Student: The target is the LPS-assembly lipoprotein LptE: MKRRSFISRALILLAATTLLAGCGFQLRGVGDTALDVPAVALSSPSGELRDAVAQALQGAGASLEDDAPLRVNLDEEQIRETRLTQGSSGNQQRRLTLTVPFSVQRSEDNAYLLDQQTLEASTNLTVDNDNLLSQDELRNEALASLRQEAARQLVDRLRALETP

The starting nanobody, numbered sequentially, is: EVQLLESGGGEVQPGGSLRLSCAASGFAVSLYAVHWYRQAPGKQREWVSTILYLGIQLYASSVKGRFTISRDNAKNTLYLQMSSLRAEDTAVYYCAKRIYGPFVPLDSFYWGQGTLVTVKP

The two are predicted to dock like this:
Amino acid sequence: MKRRSFISRALILLAATTLLAGCGFQLRGVGDTALDVPAVALSSPSGELRDAVAQALQGAGASLEDDAPLRVNLDEEQIRETRLTQGSSGNQQRRLTLTVPFSVQRSEDNAYLLDQQTLEASTNLTVDNDNLLSQDELRNEALASLRQEAARQLVDRLRALETP
Amino acid sequence: EVQLLESGGGEVQPGGSLRLSCAASGFAVSLYAVHWYRQAPGKQREWVSTILYLGIQLYASSVKGRFTISRDNAKNTLYLQMSSLRAEDTAVYYCAKRIYGPFVPLDSFYWGQGTLVTVKP
Repeated sequence: MKRRSFISRALILLAATTLLAGCGFQLRGVGDTALDVPAVALSSPSGELRDAVAQALQGAGASLEDDAPLRVNLDEEQIRETRLTQGSSGNQQRRLTLTVPFSVQRSEDNAYLLDQQTLEASTNLTVDNDNLLSQDELRNEALASLRQEAARQLVDRLRALETP
Repeated sequence: EVQLLESGGGEVQPGGSLRLSCAASGFAVSLYAVHWYRQAPGKQREWVSTILYLGIQLYASSVKGRFTISRDNAKNTLYLQMSSLRAEDTAVYYCAKRIYGPFVPLDSFYWGQGTLVTVKP
């Protein structure tokens, strides 16, 4: 009996936390970060970056439509890994950099509103050279985080066209 | 205290022209995106046009080439010049400004009262 009340409160807190997550953290789903354009066309290679960008655009209030007034063109993501520490044993520091070339066009006349632009995000990670499974997991988590950051930067670049 | 007041609607024959006005108060039209929407009888409200902060003009595909959005910053007024009007342009036209803020739903706008445009057959 008492455990049902606790579970109900936990679900309400989880729902409230989700509603608050849009206040400028990773995905902004409240009006503070809203895009004014109603729709965006997204031209991008399929994959996790496209999914992250699509989710960020939708979380900012834009629908994804082929005949939208703006078209976002994403090129293939570029991943660079730089070794920061010397030696081959124990924990190693690496920097993972994600770069995404992009442009934004007005669909009416194909005019470039943003051209030859780049989204760039980096993070450092510590990997254990003696645990290859841990390395893959940490790298994949870092890449997912970098893709979400690049998506957030894209939304911010679109907002700069709409408001000061 | 944002207020939007549309005017300039009326009846017109196909191929005709109208200019809609939206007098804004409580914000500067030069500093925010401002929009035109329309709602035909029995249909959902649809986006028509937007002018962005830097003056970039955006149009729905259904009105591209026929409608022109503009603003007069000194009068704090948004305009929609409509030409080559068609029967399917018959609707109540609204100007709109998005409401920004934490905990404000994404679909939150200030709306005017609307102005009716009727294109007679």

Tutor: Every structure and outcome here comes from prediction rather than measurement.

Student: Does lysine in place of the binder's His35 make it less effective at binding?

Tutor: Yes, it is predicted to be far less effective. His35, in CDR1, rests against the target's Asp36. Lysine could in principle pair with that acid, but the mutant has no reliable pose, so the cause is unclear.

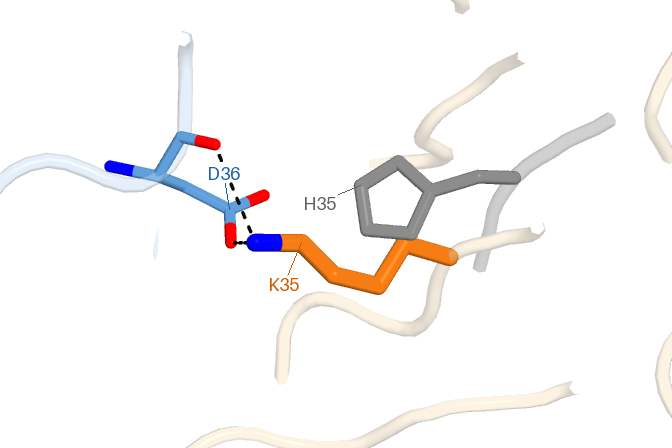
Lysine (orange) in place of His35 (gray), with the target's Asp36 (blue). Here and below, any dashes link polar atoms that lie close in one sampled model; the text follows the consensus of the predictions, so the two can differ.

Student: Does phenylalanine in place of Tyr53 leave binding intact?

Tutor: Yes, predicted binding is essentially untouched. Either ring at this CDR2 position lies against the target's Glu162, Thr163 and Pro164, so the hydroxyl seems dispensable. A backbone hydrogen bond to Glu162 appears, but the starting design remains the baseline.

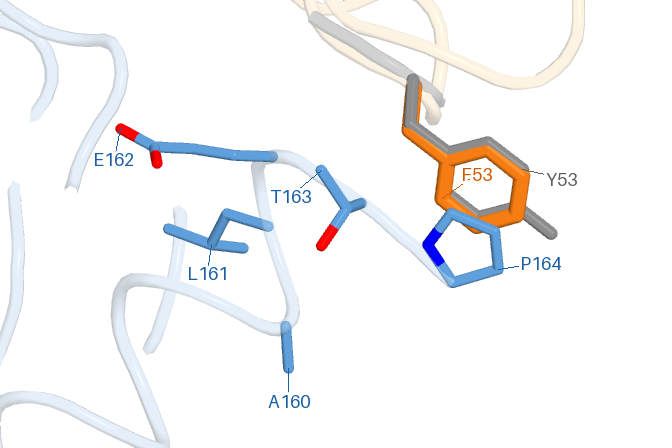
Phenylalanine in place of Tyr53, beside target residues Ala160 to Pro164.

Student: Is histidine in place of Leu52, with arginine in place of Phe103, likely to strengthen binding?

Tutor: No, the pair is predicted to weaken it greatly. Leu52 in CDR2 touches the target's Leu161 and Glu162, while Phe103 in CDR3 has no consistent partner. Both become more polar, but without a dependable pose, neither mutation can be singled out.

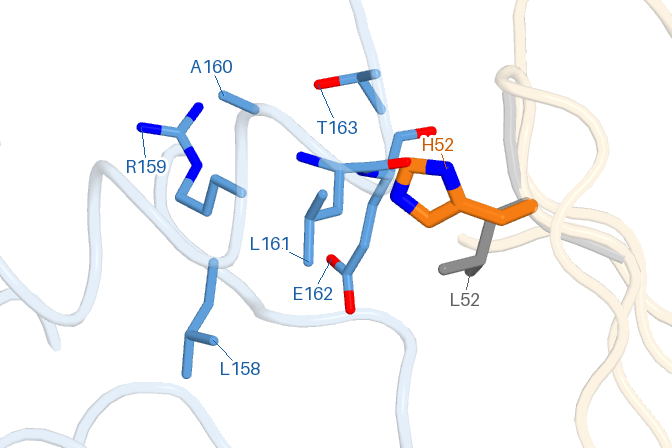
Histidine in place of Leu52, overlaid on the baseline pose near the target's Leu161 and Glu162.

Student: Would glycine in place of Leu106 make the nanobody bind any differently?

Tutor: Yes, more weakly in the model. This CDR3 leucine contacts the target's Gly29, Val30, Ala34, Ala60 and Gly61. Glycine offers only a backbone hydrogen bond to Gly29, probably too little to replace that nonpolar packing, and some hydrogen bonds elsewhere disappear.

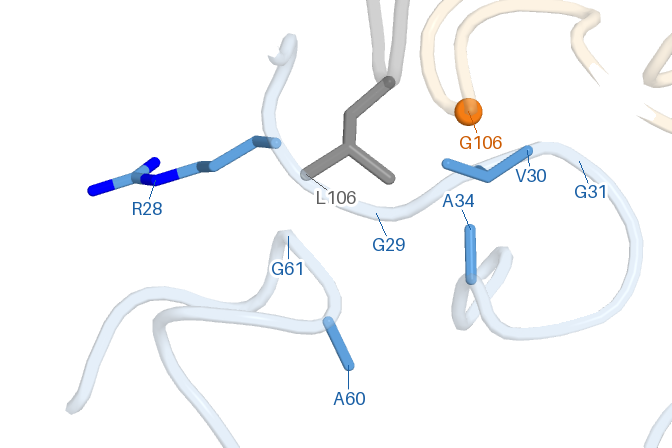
Glycine in place of Leu106, with the target's Gly29, Val30, Ala34, Ala60 and Gly61.

Student: Does asparagine in place of Leu52 render the binder less effective?

Tutor: Yes, computed binding is far poorer. No trustworthy pose emerges, so it is only an inference that a polar amide is ill suited to the spot beside the target's hydrophobic Leu161.

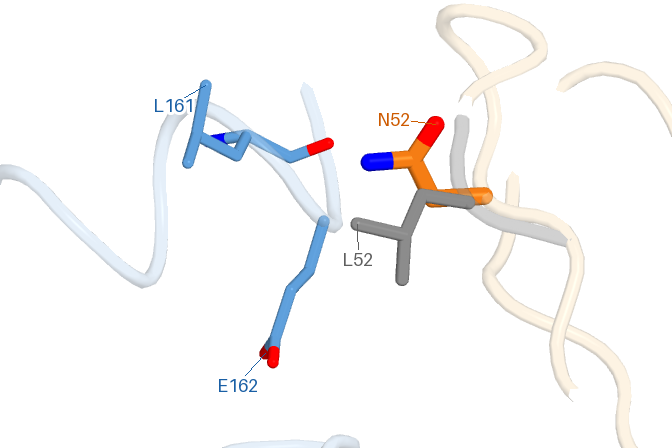
Asparagine in place of Leu52, overlaid on the baseline pose with the target's Leu161 and Glu162.

Student: Does glycine in place of Tyr53 leave binding intact?

Tutor: Yes, and it improves predicted binding, so this becomes the baseline. The ring's contacts go, but the binder's Gly53 and Leu54 both form backbone hydrogen bonds with the target's Glu162, and Leu54 settles against its Leu161 and Thr163. Glycine's flexibility may let CDR2 fit this stretch more closely.

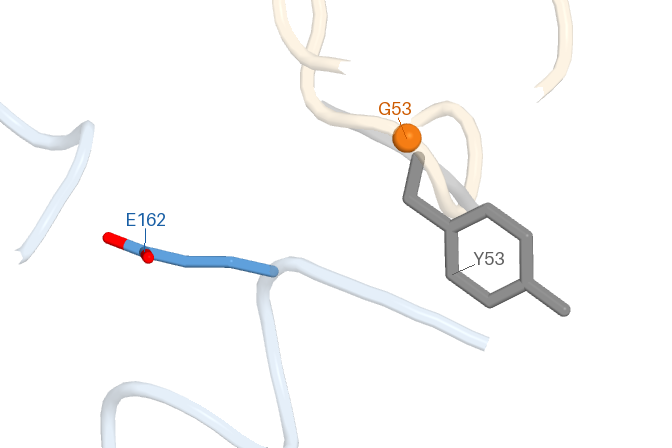
Glycine in place of Tyr53, near the target's Glu162, with the previous binder overlaid on the new pose.

Student: Is phenylalanine in place of Tyr100, with lysine in place of Gly101, likely to strengthen binding?

Tutor: No, it is expected to weaken sharply. In CDR3, Phe100 still touches the target's Asp36 but cannot hydrogen-bond to it as tyrosine does, and Lys101 only grazes the target's Gln26. The binder's His35 also loses contact with Asp36. Leaving that acid with fewer partners may be costly, though either mutation could be responsible.

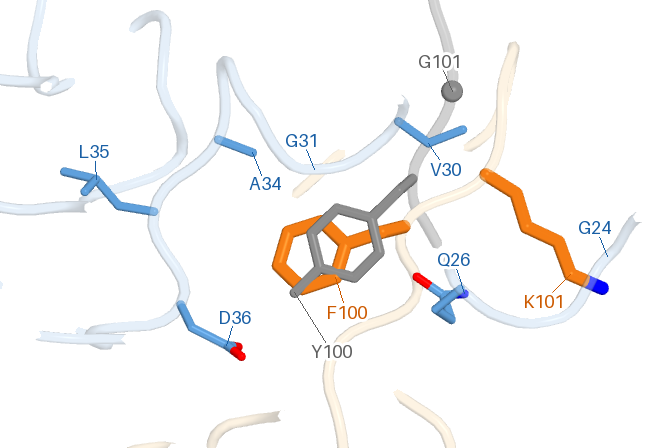
Phenylalanine in place of Tyr100 and lysine in place of Gly101, with the target's Gln26, Ala34 and Asp36.

Student: Would glutamate in place of Ser30, with glycine in place of Leu106, bind differently from the baseline?

Tutor: Yes, far more weakly, by prediction. Glu30 in CDR1 merely brushes the target's Pro164, while Gly106 gives up packing against the target's Ala34 and Ala60. The binder shifts, and its Leu54 loses the backbone bond to target Glu162. This fits the earlier cost of removing Leu106, although glutamate's share is unknown.

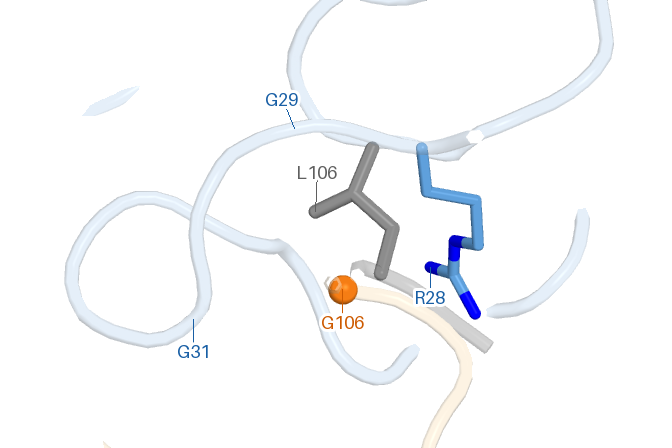
Glycine in place of Leu106, near the target's Arg28, Gly29 and Gly31, with the baseline overlaid on the new pose.

Student: Does valine in place of Arg98 make the binder less effective?

Tutor: Yes, much less effective in the prediction. Arg98 in CDR3 forms a salt bridge with the target's Asp36, hydrogen-bonds to its Leu35 backbone and touches its Ala34. Short, uncharged valine can make neither polar interaction, which probably explains the loss. It meets the target's Arg28 instead, in an altered pose.

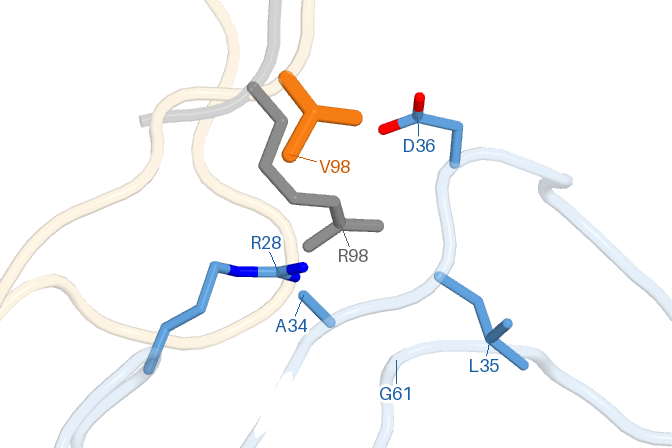
Valine in place of Arg98, with the target's Arg28, Ala34, Leu35 and Asp36.

Student: Does asparagine in place of Leu54 leave binding intact?

Tutor: Yes, and modelled binding improves, so Asn54 joins Gly53 in the baseline. This CDR2 residue keeps the backbone bond to the target's Glu162 and adds a hydrogen bond to the backbone of its Leu161. An amide seems to suit that accessible backbone better than a hydrocarbon does.

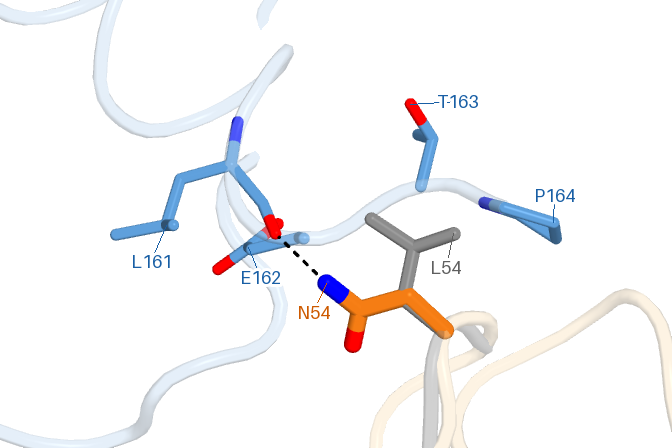
Asparagine in place of Leu54, beside target residues Leu161 to Pro164, with the previous binder overlaid on the new pose.

Student: Is valine in place of Leu52 likely to strengthen binding?

Tutor: No, the prediction is a large weakening. Valine keeps contact with the target's Glu162 but no longer reaches its Asp36. The pose moves, and the binder's Asn54 loses its contacts with target Glu162 and Thr163. Leucine's length and shape apparently matter as well as its hydrophobicity.

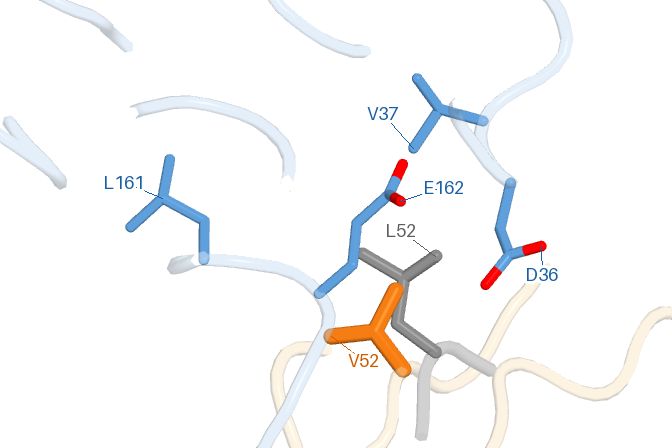
Valine in place of Leu52, with the target's Asp36, Val37, Leu161 and Glu162.

Student: Would arginine in place of Ser30, with phenylalanine in place of Ile56, change binding?

Tutor: Yes, it is computed to be weaker. Arg30, like serine, hardly reaches the target's Pro164, and Phe56 in CDR2 meets the same target residues as isoleucine, Leu113 and Leu161. However, the binder's Asn54, Leu58 and Tyr59 all lose some packing. The ring may crowd its neighbours, but the two mutations cannot be separated.

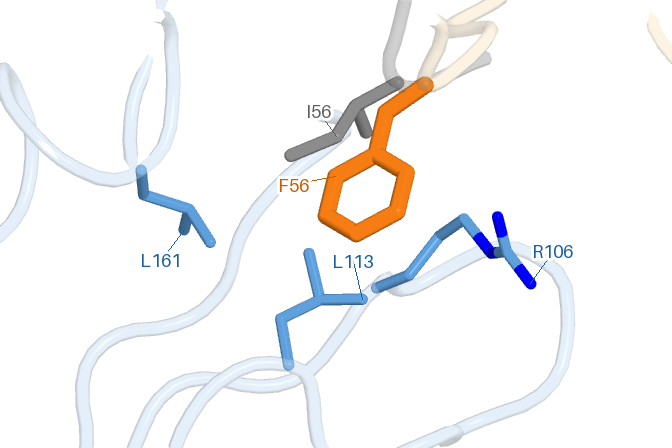
Phenylalanine in place of Ile56, with the target's Arg106, Leu113 and Leu161.

Student: Does tryptophan in place of Gln57, with glutamine in place of Tyr100, render the binder less effective?

Tutor: No, it is predicted to be more effective, and both enter the baseline. Where Gln57 in CDR2 only skims the target's Arg106 and Glu108, tryptophan lies against both, and its backbone hydrogen-bonds to Arg106. Gln100 trades a bond to the target's Asp36 for one to its Ala34 backbone, while the binder's His35 now bonds to Asp36. Either mutation or both may account for the gain, which comes despite Asn54 losing its bond to target Glu162.

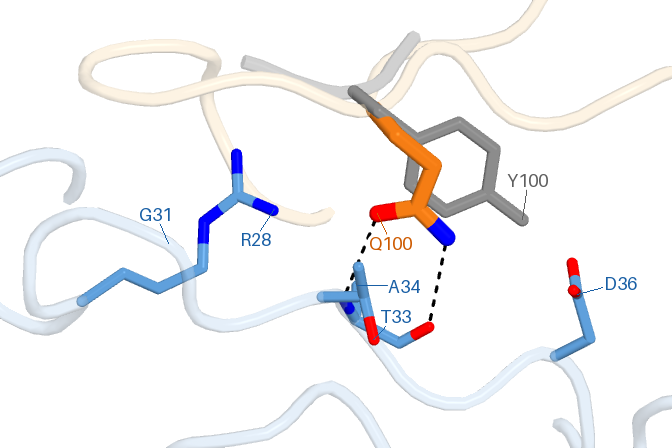
Glutamine in place of Tyr100, with the target's Thr33, Ala34 and Asp36.

Student: Does leucine in place of Val104 leave binding intact?

Tutor: Yes, it is essentially unchanged in the model, and the baseline keeps valine. The backbone of this CDR3 residue bonds to the target's Arg28, whereas leucine just brushes the target's Gln26. That bond seems to contribute little.

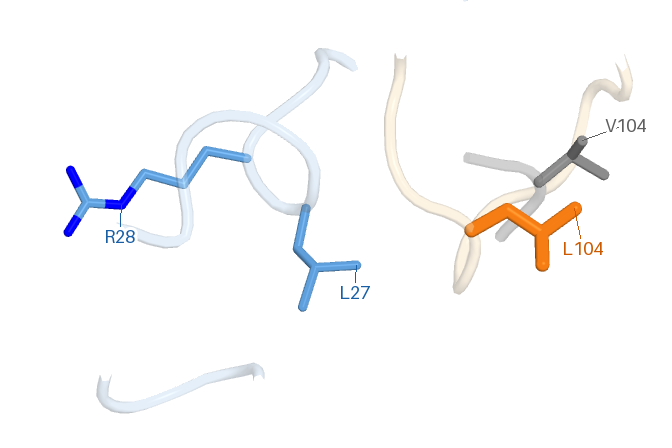
Leucine in place of Val104, with the target's Leu27 and Arg28.

Student: Is tryptophan in place of Arg98 likely to strengthen binding?

Tutor: No, predicted binding falls steeply. Tryptophan touches the target's Asp36, but the salt bridge and the bond to target Leu35 are gone. The binder's His35 and Gln100 lose their hydrogen bonds too. As with valine, packing seems no substitute for arginine's charge and hydrogen bonding.

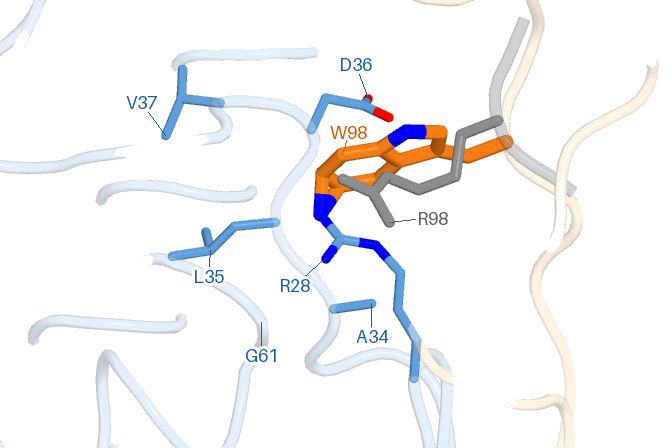
Tryptophan in place of Arg98, with the target's Ala34, Leu35 and Asp36.

Student: Which design is best overall?

Tutor: The one carrying Gly53, Asn54, Trp57 and Gln100, predicted to bind far better than the start, with a confidently modelled interface: EVQLLESGGGEVQPGGSLRLSCAASGFAVSLYAVHWYRQAPGKQREWVSTILGNGIWLYASSVKGRFTISRDNAKNTLYLQMSSLRAEDTAVYYCAKRIQGPFVPLDSFYWGQGTLVTVKP

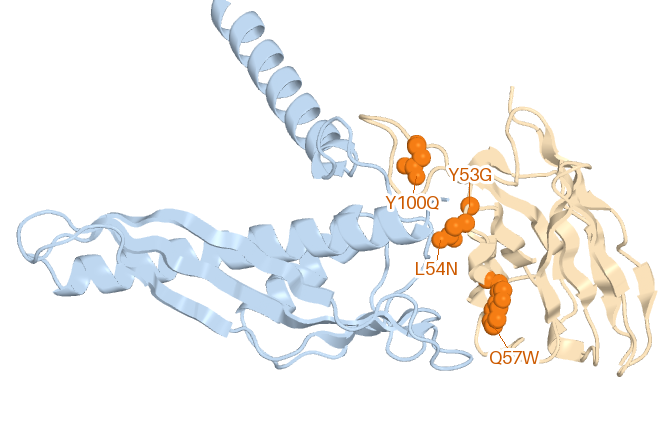
The final complex, with the target pale blue, the binder pale orange and side chains that differ from the start as orange spheres.

Student: What does this target want from a binder?

Tutor: Around the target's Ala34 to Asp36, the predictions favor polar partners: the binder's positively charged Arg98, with hydrogen bonds from His35 and Gln100. Along the target's Leu161 to Thr163, they favor a CDR2 with hydrophobic Leu52, flexible Gly53 and the amide of Asn54. The binder's Leu106 and Trp57 add packing, though Trp57 and Gln100 are supported only as a pair.

They argue against valine or tryptophan at binder position 98, lysine at 35, a shorter or polar side chain at 52, and glycine at 106. Phe100 with Lys101, and Arg30 with Phe56, are disfavored as combinations.